# Side-chain changes in a minibinder for a tRNA-specific adenosine deaminase

The target is the tRNA-specific adenosine deaminase of Porphyromonas sp.

Target sequence: MQTPDEFFMRLALEEARLAYEEGEVPIGAVLVHRDRVVSRAHNQTERLSDPTAHAEVLCVSAASSHLDMKYLPECRLYVTIEPCAMCAGAIRWSRVAEVIYGASEEKFGYHVYSEAIIPRSCKVRGGVLEHDARALMQEFFQSKRK

Starting minibinder: GSDSISFRDLRAFVRAFARLMRRGASEEEQHEVLKEFAEIIREDPKNPKSAKRKFRRLIRLIS

Here is the predicted structure of the unmutated complex.
């Protein structure tokens, strides 16, 4: 039986696969409010010619617009890869209640710089479908070395 | 405007960081900038005006 975290992370991975097919770094995200998906997004920095068009930022922005809310205090953000420091900053300002990620980002993940970028009031957990998330990233970067 | 760091400031930082990377910034330089970013974010709730000034200076420095 699939857990709720696994269910929503699988949706985030579907978004990551769309990014992969578009030639983008394959990171996807979904934002959940009361067990309903209210936004989903994937990395589009190349497609939109916008270096800020990360999955997390797009997802949070779309959810704020959809819910007509500046802050997202009862929302859970699922993202396939541990947020970088800049995306962790965006998460901080969104005030989401929880962040769930798949694979750790050991070189540029936010935890390398400071766990406190995401406030203690936000619950953070990782490892959900982490092998799937990591495999997709590895496949993408291996394809780019040719 | 606002005395605290905003999403608009964050977007400016990300764009400046992207320019730094295109100029060939080493991984060490990237880490140094991101450490400064993290320190500024930690300061923001305590000293929002100071944090915003430091953030805008960091953006200019790496632009």
């Amino acid at each position: 039986m699939q857990t709720p975290d696994e269910f929503f992370m699988r949706l985030a991975l579907e978004e990551a696969r769309l990014a992969y097919e578009e030639g983008e770094v394959p990171i996807g995200a979904v934002l959940v409010h009361r067990d309903r998906v209210v936004s989903r997004a994937h990395n589009q920095t190349e497609r939109l010619s916008d270096p800020t068009a990360h999955a997390e930022v797009l997802c949070v922005s779309a959810a704020s617009s959809h819910l007509d809310m500046k802050y997202l205090p009862e929302c859970r953000l699922y993202v396939t890869i541990e947020p970088c420091a800049m995306c962790a900053g965006a998460i901080r300002w969104s005030r989401v209640a929880e962040v769930i990620y798949g694979a750790s980002e050991e070189k540029f993940g936010y935890h390398v710089y400071s766990e406190a970028i995401i406030p203690r009031s936000c619950k953070v957990r990782g490892g959900v479908l982490e092998h799937d998330a990591r495999a997709l990233m590895q496949e993408f970067f291996q394809s780019k070395r040719k | 405007g606002s005395d605290s760091i905003s999403f608009r400031d964050l977007r400016a930082f990300v764009r400046a960081f992207a320019r730094l990377m295109r100029r060939g910034a080493s991984e060490e330089e990237q880490h140094e900038v991101l450490k400064e970013f993290a320190e500024i974010i930690r300061e923001d709730p305590k000293n929002p005006k100071s944090a915003k000034r430091k953030f805008r200076r960091l953006i200019r420095l790496i632009s």

All structures and outcomes described here are model predictions, and none has been tested by experiment.

## Helix 2 against Y113 and A116

The first design combined H31K and L34H in the binder's helix 2. H31 had packed against the target's K107, F108 and Y113 and hydrogen-bonded to Y113, which L34 also touched. The predicted outcome was a large loss of binding. The model could not place the variant with confidence, so there were no new contacts to interpret. Losing the histidine ring or making a nonpolar contact polar could each have been responsible. The starting design remained the incumbent, meaning the best so far.

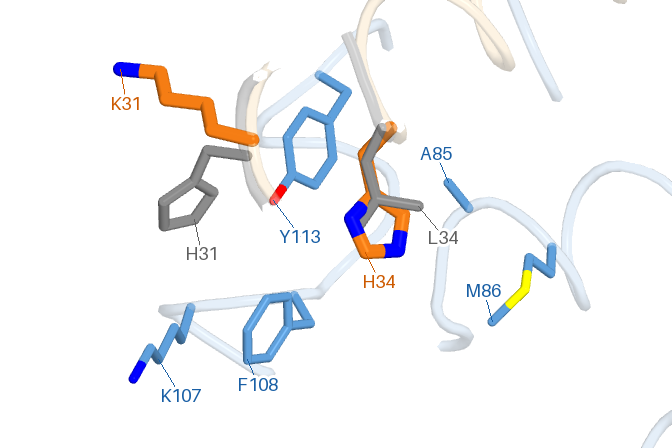
H31K and L34H near the target's M86, K107, F108 and Y113, with old side chains in gray, new ones in orange and target residues in blue. In every panel, a dashed line is a polar contact in that particular model; only those that persist from model to model count as bonds in the text.

Next came R42V, replacing a helix 2 arginine that lay against the target's A116. Introduced into the incumbent, it produced a gain in predicted binding. V42 touched both A116 and I117, although the binder's I41 lost contact with I117. A compact hydrocarbon probably suited this nonpolar patch better than a long, charged side chain. R42V was carried forward.

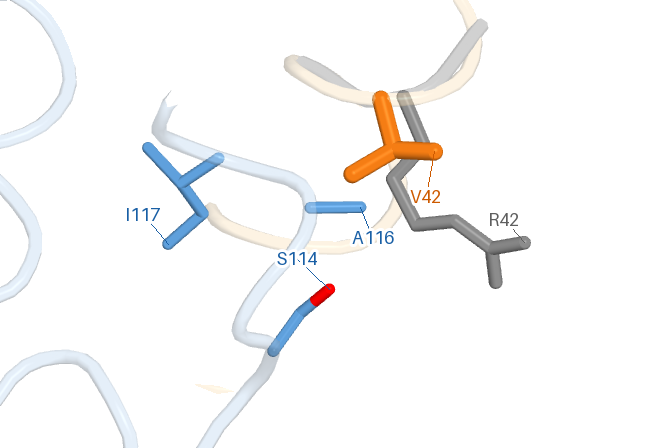
R42V beside the target's S114, A116 and I117.

V42D then put a carboxylate in place of the valine touching A116 and I117. It yielded a much looser binder in the model. D42 only grazed the target's S114 and A116. Aspartate is costly to strip of water and favors helices poorly, and this patch likely offered nothing in return. Valine stayed.

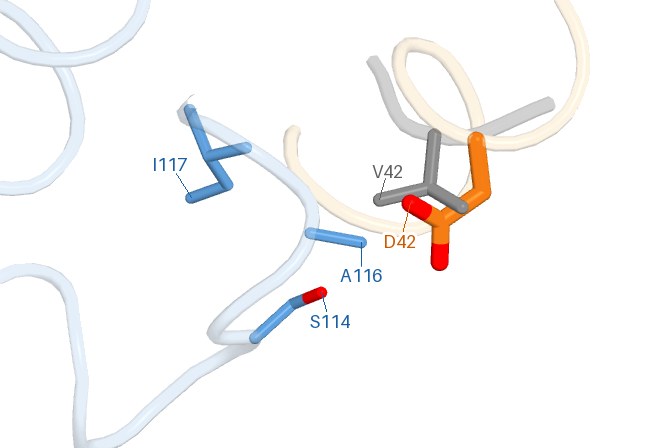
V42D beside the target's S114, A116 and I117.

## Helix 1 near T52, and the F108 edge

F7M and R11L were made together in helix 1. F7 had rested on the target's A90, while R11 formed a salt bridge with D50 and both packed against and hydrogen-bonded to T52. The pair pushed predicted binding upward. M7 reached the target's W93 as well as A90, and L11 kept only the packing on T52. Elsewhere, the binder's L10 picked up G89 and I41 regained I117, while V14 left P51. Better nonpolar packing may have outweighed the lost polar bonds, though neither mutation could be credited alone. Both entered the incumbent.

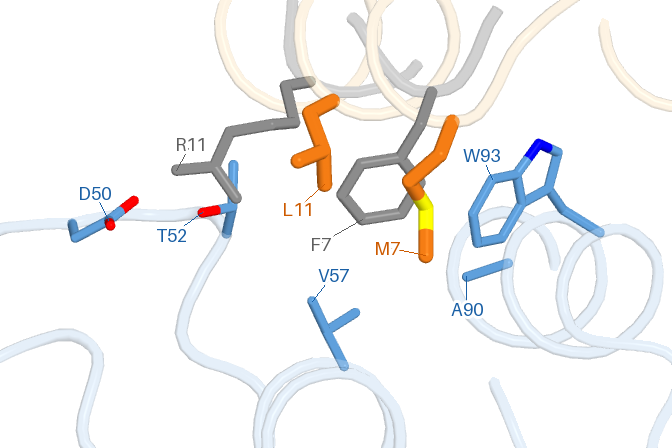
F7M and R11L with the target's D50, T52, A90 and W93.

The next design paired Q30L with N47M. In helix 2, Q30 had touched the target's F108, whereas N47, in a binder loop, had no consistent partner on the target. The computed outcome was a severe loss of binding. No reliable binding arrangement emerged, so contacts could not explain it. Asparagine often stabilizes turns, and its removal might have disturbed the binder's own shape, but Q30L could equally have been the cause. Neither was kept.

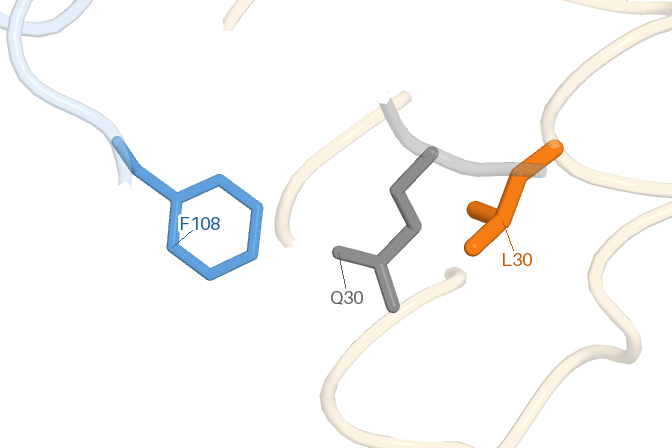
Q30L near the target's F108, with the variant laid onto the earlier design's pose.

V14M lengthened a helix 1 residue that contacted the target's T52 and M86. In the incumbent, it produced a gain in modelled binding. M14 kept those partners and extended to H54 and V57, suggesting that valine had left room which a longer, flexible side chain could fill. The gain came even though the binder's R15 lost its salt bridge to D50. V14M was carried forward.

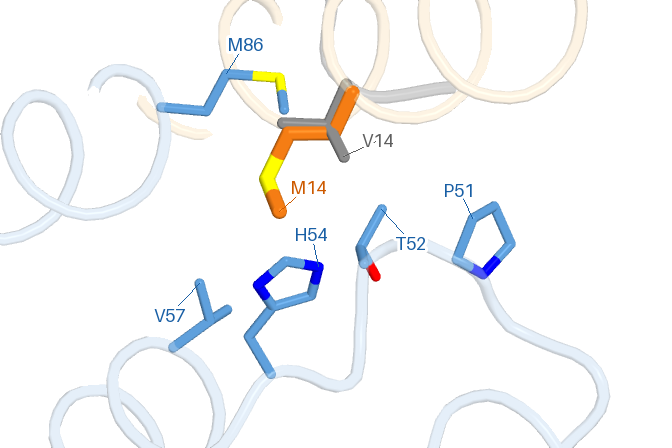
V14M among the target's T52, H54, V57 and M86.

## Around A85, M86 and Y113

A38I enlarged a helix 2 alanine that sat against the target's Y113 and I117. It yielded a binder predicted to be looser than the incumbent. Yet I38 added a contact with the target's A85, as did the binder's L34, and F37 reached I117. These additions did not explain the loss. A branched side chain may have crowded a spot where alanine already fitted, since more contacts need not mean a better fit. A38 was retained.

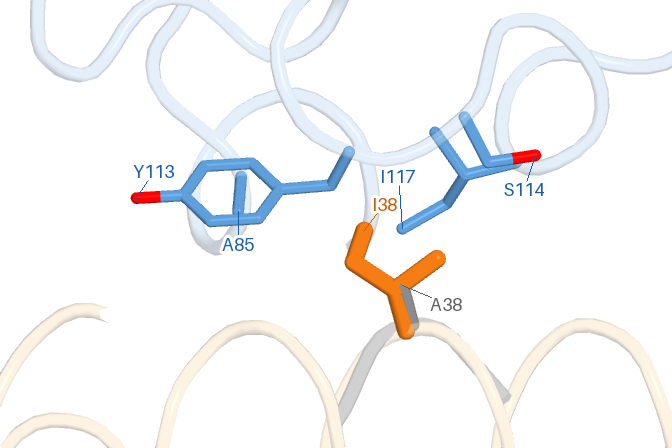
A38I beside the target's A85, Y113 and I117.

R15S and H31M followed as a pair. R15 had lain against the target's P51 and T52, and H31 still packed on K107, F108 and Y113 with its hydrogen bond to Y113. Together they pushed predicted binding sharply downward. S15 made no lasting contact, and M31 touched only F108. Helix 1 also seemed to shift: M7, L11 and F13 lost A90, T52 and M86 respectively, while I5 met W93, M21 met P51 and R22 hydrogen-bonded to the target's S49 backbone. Losing the bond to Y113 was a plausible cause, but R15S may have contributed. Both were discarded.

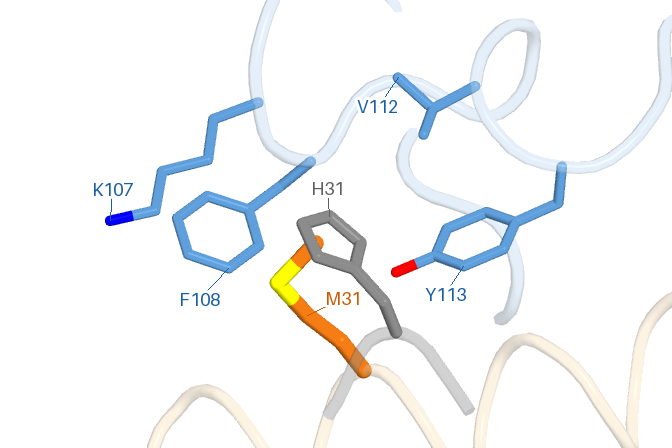
H31M near the target's K107, F108 and Y113.

M14F exchanged the methionine touching the target's T52, H54, V57 and M86 for an aromatic ring. The predicted outcome was no real change in binding. F14 kept all those partners and added C87. The site apparently accepted either large nonpolar side chain, with no reward for the extra bulk. The incumbent kept M14.

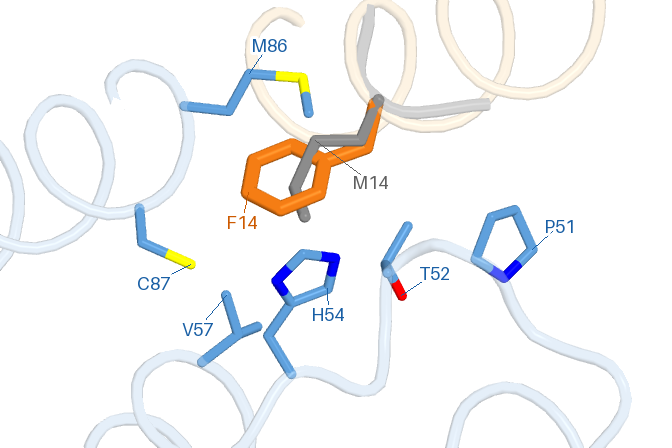
M14F among the target's T52, H54, V57, M86 and C87.

F17Y added a hydroxyl to a helix 1 ring that leaned on the target's M86. It produced no net change in computed binding. Y17 made the same contact and no new hydrogen bond to the target, so the ring probably did the work in both cases. F17 stayed.

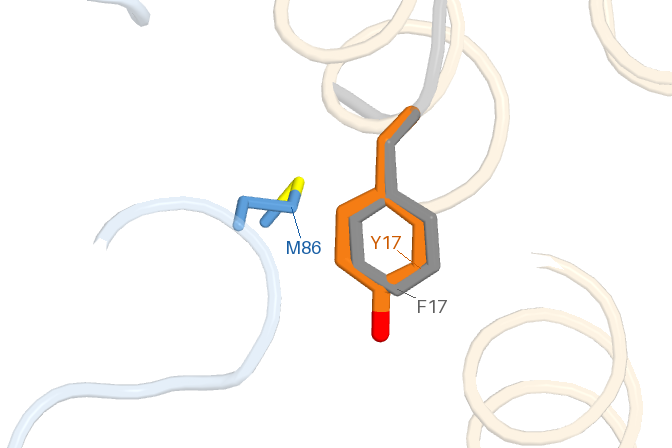
F17Y beside the target's M86.

H31F, made alone, replaced the histidine that touched the target's K107 and F108 and both packed against and hydrogen-bonded to Y113. It yielded a far looser binder in the prediction. F31 kept only the packing on Y113, and the contacts in and around helix 1 changed just as they had with R15S and H31M. This mutation isolated position 31 and showed that an aromatic ring was not enough. Histidine's compact shape and hydrogen bond probably helped set the whole binder's position, which would also fit the losses in the designs carrying lysine or methionine there. H31 was retained.

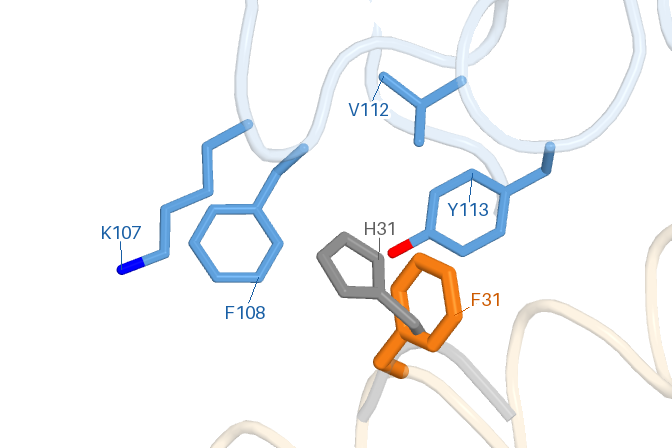
H31F near the target's K107, F108 and Y113.

M14S and A18V were then combined in helix 1. M14 had spanned the target's T52, H54, V57 and M86, and A18 touched P51. The pair drove predicted binding far down. S14 merely brushed T52 and M86, while V18 still met P51. Emptying the space at position 14 was the likelier cause, given that methionine improved on valine and phenylalanine matched methionine, but A18V was never tested separately. The incumbent was unchanged.

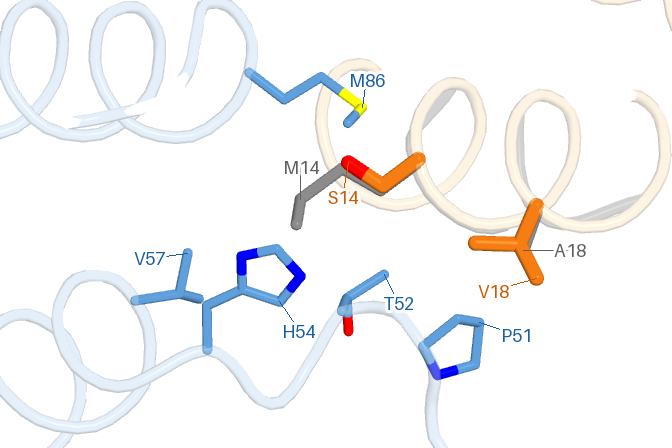
M14S and A18V with the target's P51, T52, H54, V57 and M86.

## The flanks of the interface and the M86 contact

M7I placed a branched side chain where methionine touched the target's A90 and W93. The modelled outcome was essentially unchanged binding. I7 gave up A90 but held W93, suggesting that nonpolar contact with the tryptophan was sufficient here. M7 remained.

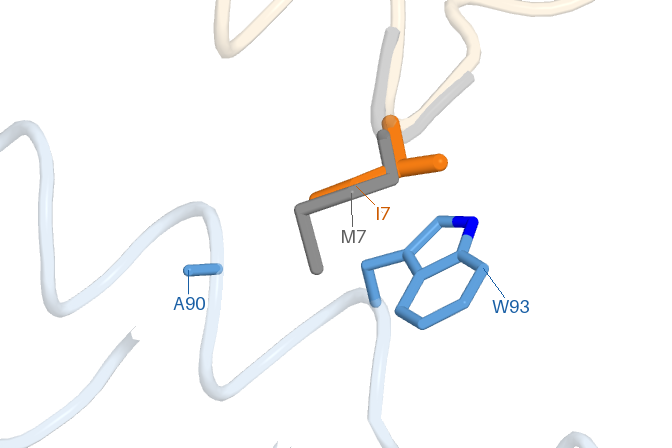
M7I beside the target's A90 and W93.

E27Q removed the charge from a helix 2 glutamate that packed against the target's K107 and F108 and formed a salt bridge with K107. It produced no net change in predicted binding. Q27 left F108 but still lay against K107, now with a hydrogen bond. A neutral polar partner seemed to serve this lysine about as well as a charged one. E27 was kept.

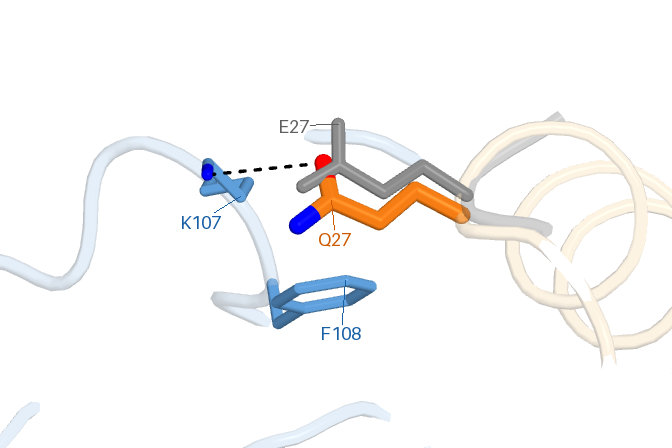
E27Q beside the target's K107 and F108.

L11F enlarged the leucine resting on the target's T52. It yielded a binder predicted to be equivalent to the incumbent. F11 reached V57 as well, but the binder's M14 lost its own contact with V57. One residue may simply have taken over its neighbor's packing. L11 stayed.

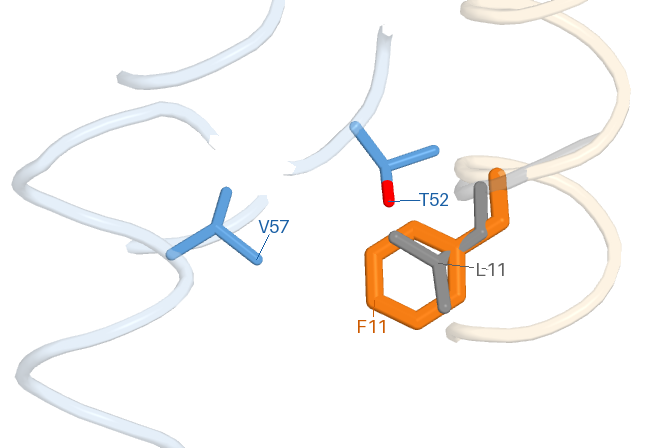
L11F beside the target's T52 and V57.

F13Y and L34M changed both helices at once. F13 had touched the target's M86, and L34 touched M86 and Y113. The pair left predicted binding about where it was. Y13 kept M86, M34 added A85 to leucine's partners, and the binder's Q30 lost F108. Both mutations preserved a largely nonpolar surface against M86, which probably made them tolerable, although opposing effects could have cancelled. Neither was adopted.

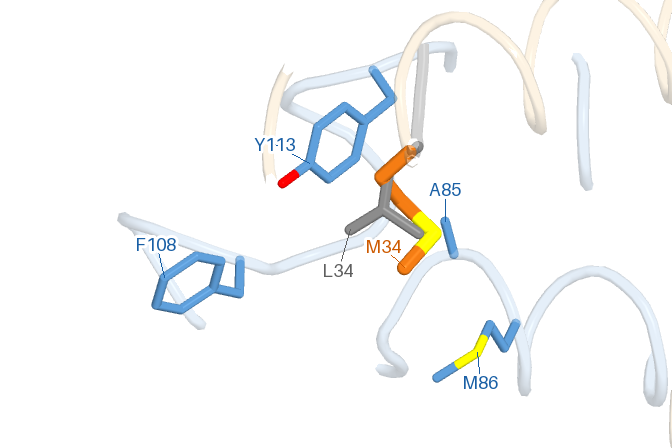
L34M among the target's A85, M86, F108 and Y113.

E27D shortened the glutamate that touched the target's K107 and F108 and paired with the charge of K107. The computed outcome was no appreciable change in binding. D27 kept both contacts and the salt bridge. Elsewhere, H31 lost K107, and the target's W93 exchanged M7 for I41 and I5, the latter adding a backbone hydrogen bond. Together with E27Q, this suggested that position 27 was flexible about both length and charge. The incumbent kept E27.

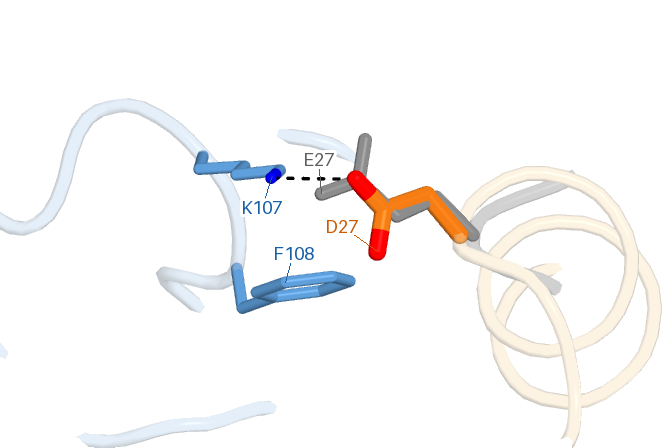
E27D beside the target's K107 and F108.

## What the target wants from a binder

The best design overall carried F7M, R11L, V14M and R42V. Its interface was modelled with confidence, and its predicted binding was far better than that of the starting design.

Final minibinder: GSDSISMRDLLAFMRAFARLMRRGASEEEQHEVLKEFAEIIVEDPKNPKSAKRKFRRLIRLIS

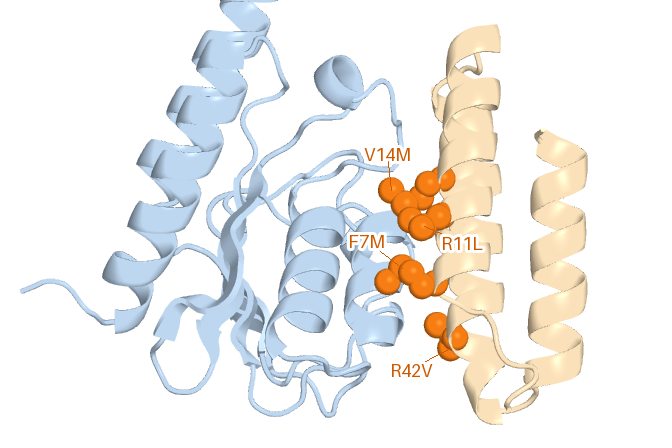
The final complex, with the target in pale blue, the binder in pale orange and the side chains that differ from the start as orange spheres.

The predictions favor a mostly nonpolar face across two binder helices, with histidine at position 31 hydrogen-bonded to the target's Y113. Position 14 is best filled by a large nonpolar side chain, methionine or phenylalanine, reaching T52, H54, V57 and M86. Aromatic rings at 13 and 17 and leucine or methionine at 34 cover M86. Alanine is preferred to isoleucine at 38, against Y113 and I117, and valine to arginine at 42, against A116.

Other positions allow more choice in the models: methionine or isoleucine at 7 against W93, leucine or phenylalanine at 11 against T52, and glutamate, aspartate or glutamine at 27 beside K107. The best design needed no salt bridge to the target's D50.

The predictions argue against replacing H31, adding branched bulk at 38, placing an acid at 42 and, less directly, putting a small polar residue at 14. L34H, Q30L, N47M, R15S and A18V appeared only in pairs with large predicted losses, so they call for caution, although their individual effects remain unknown.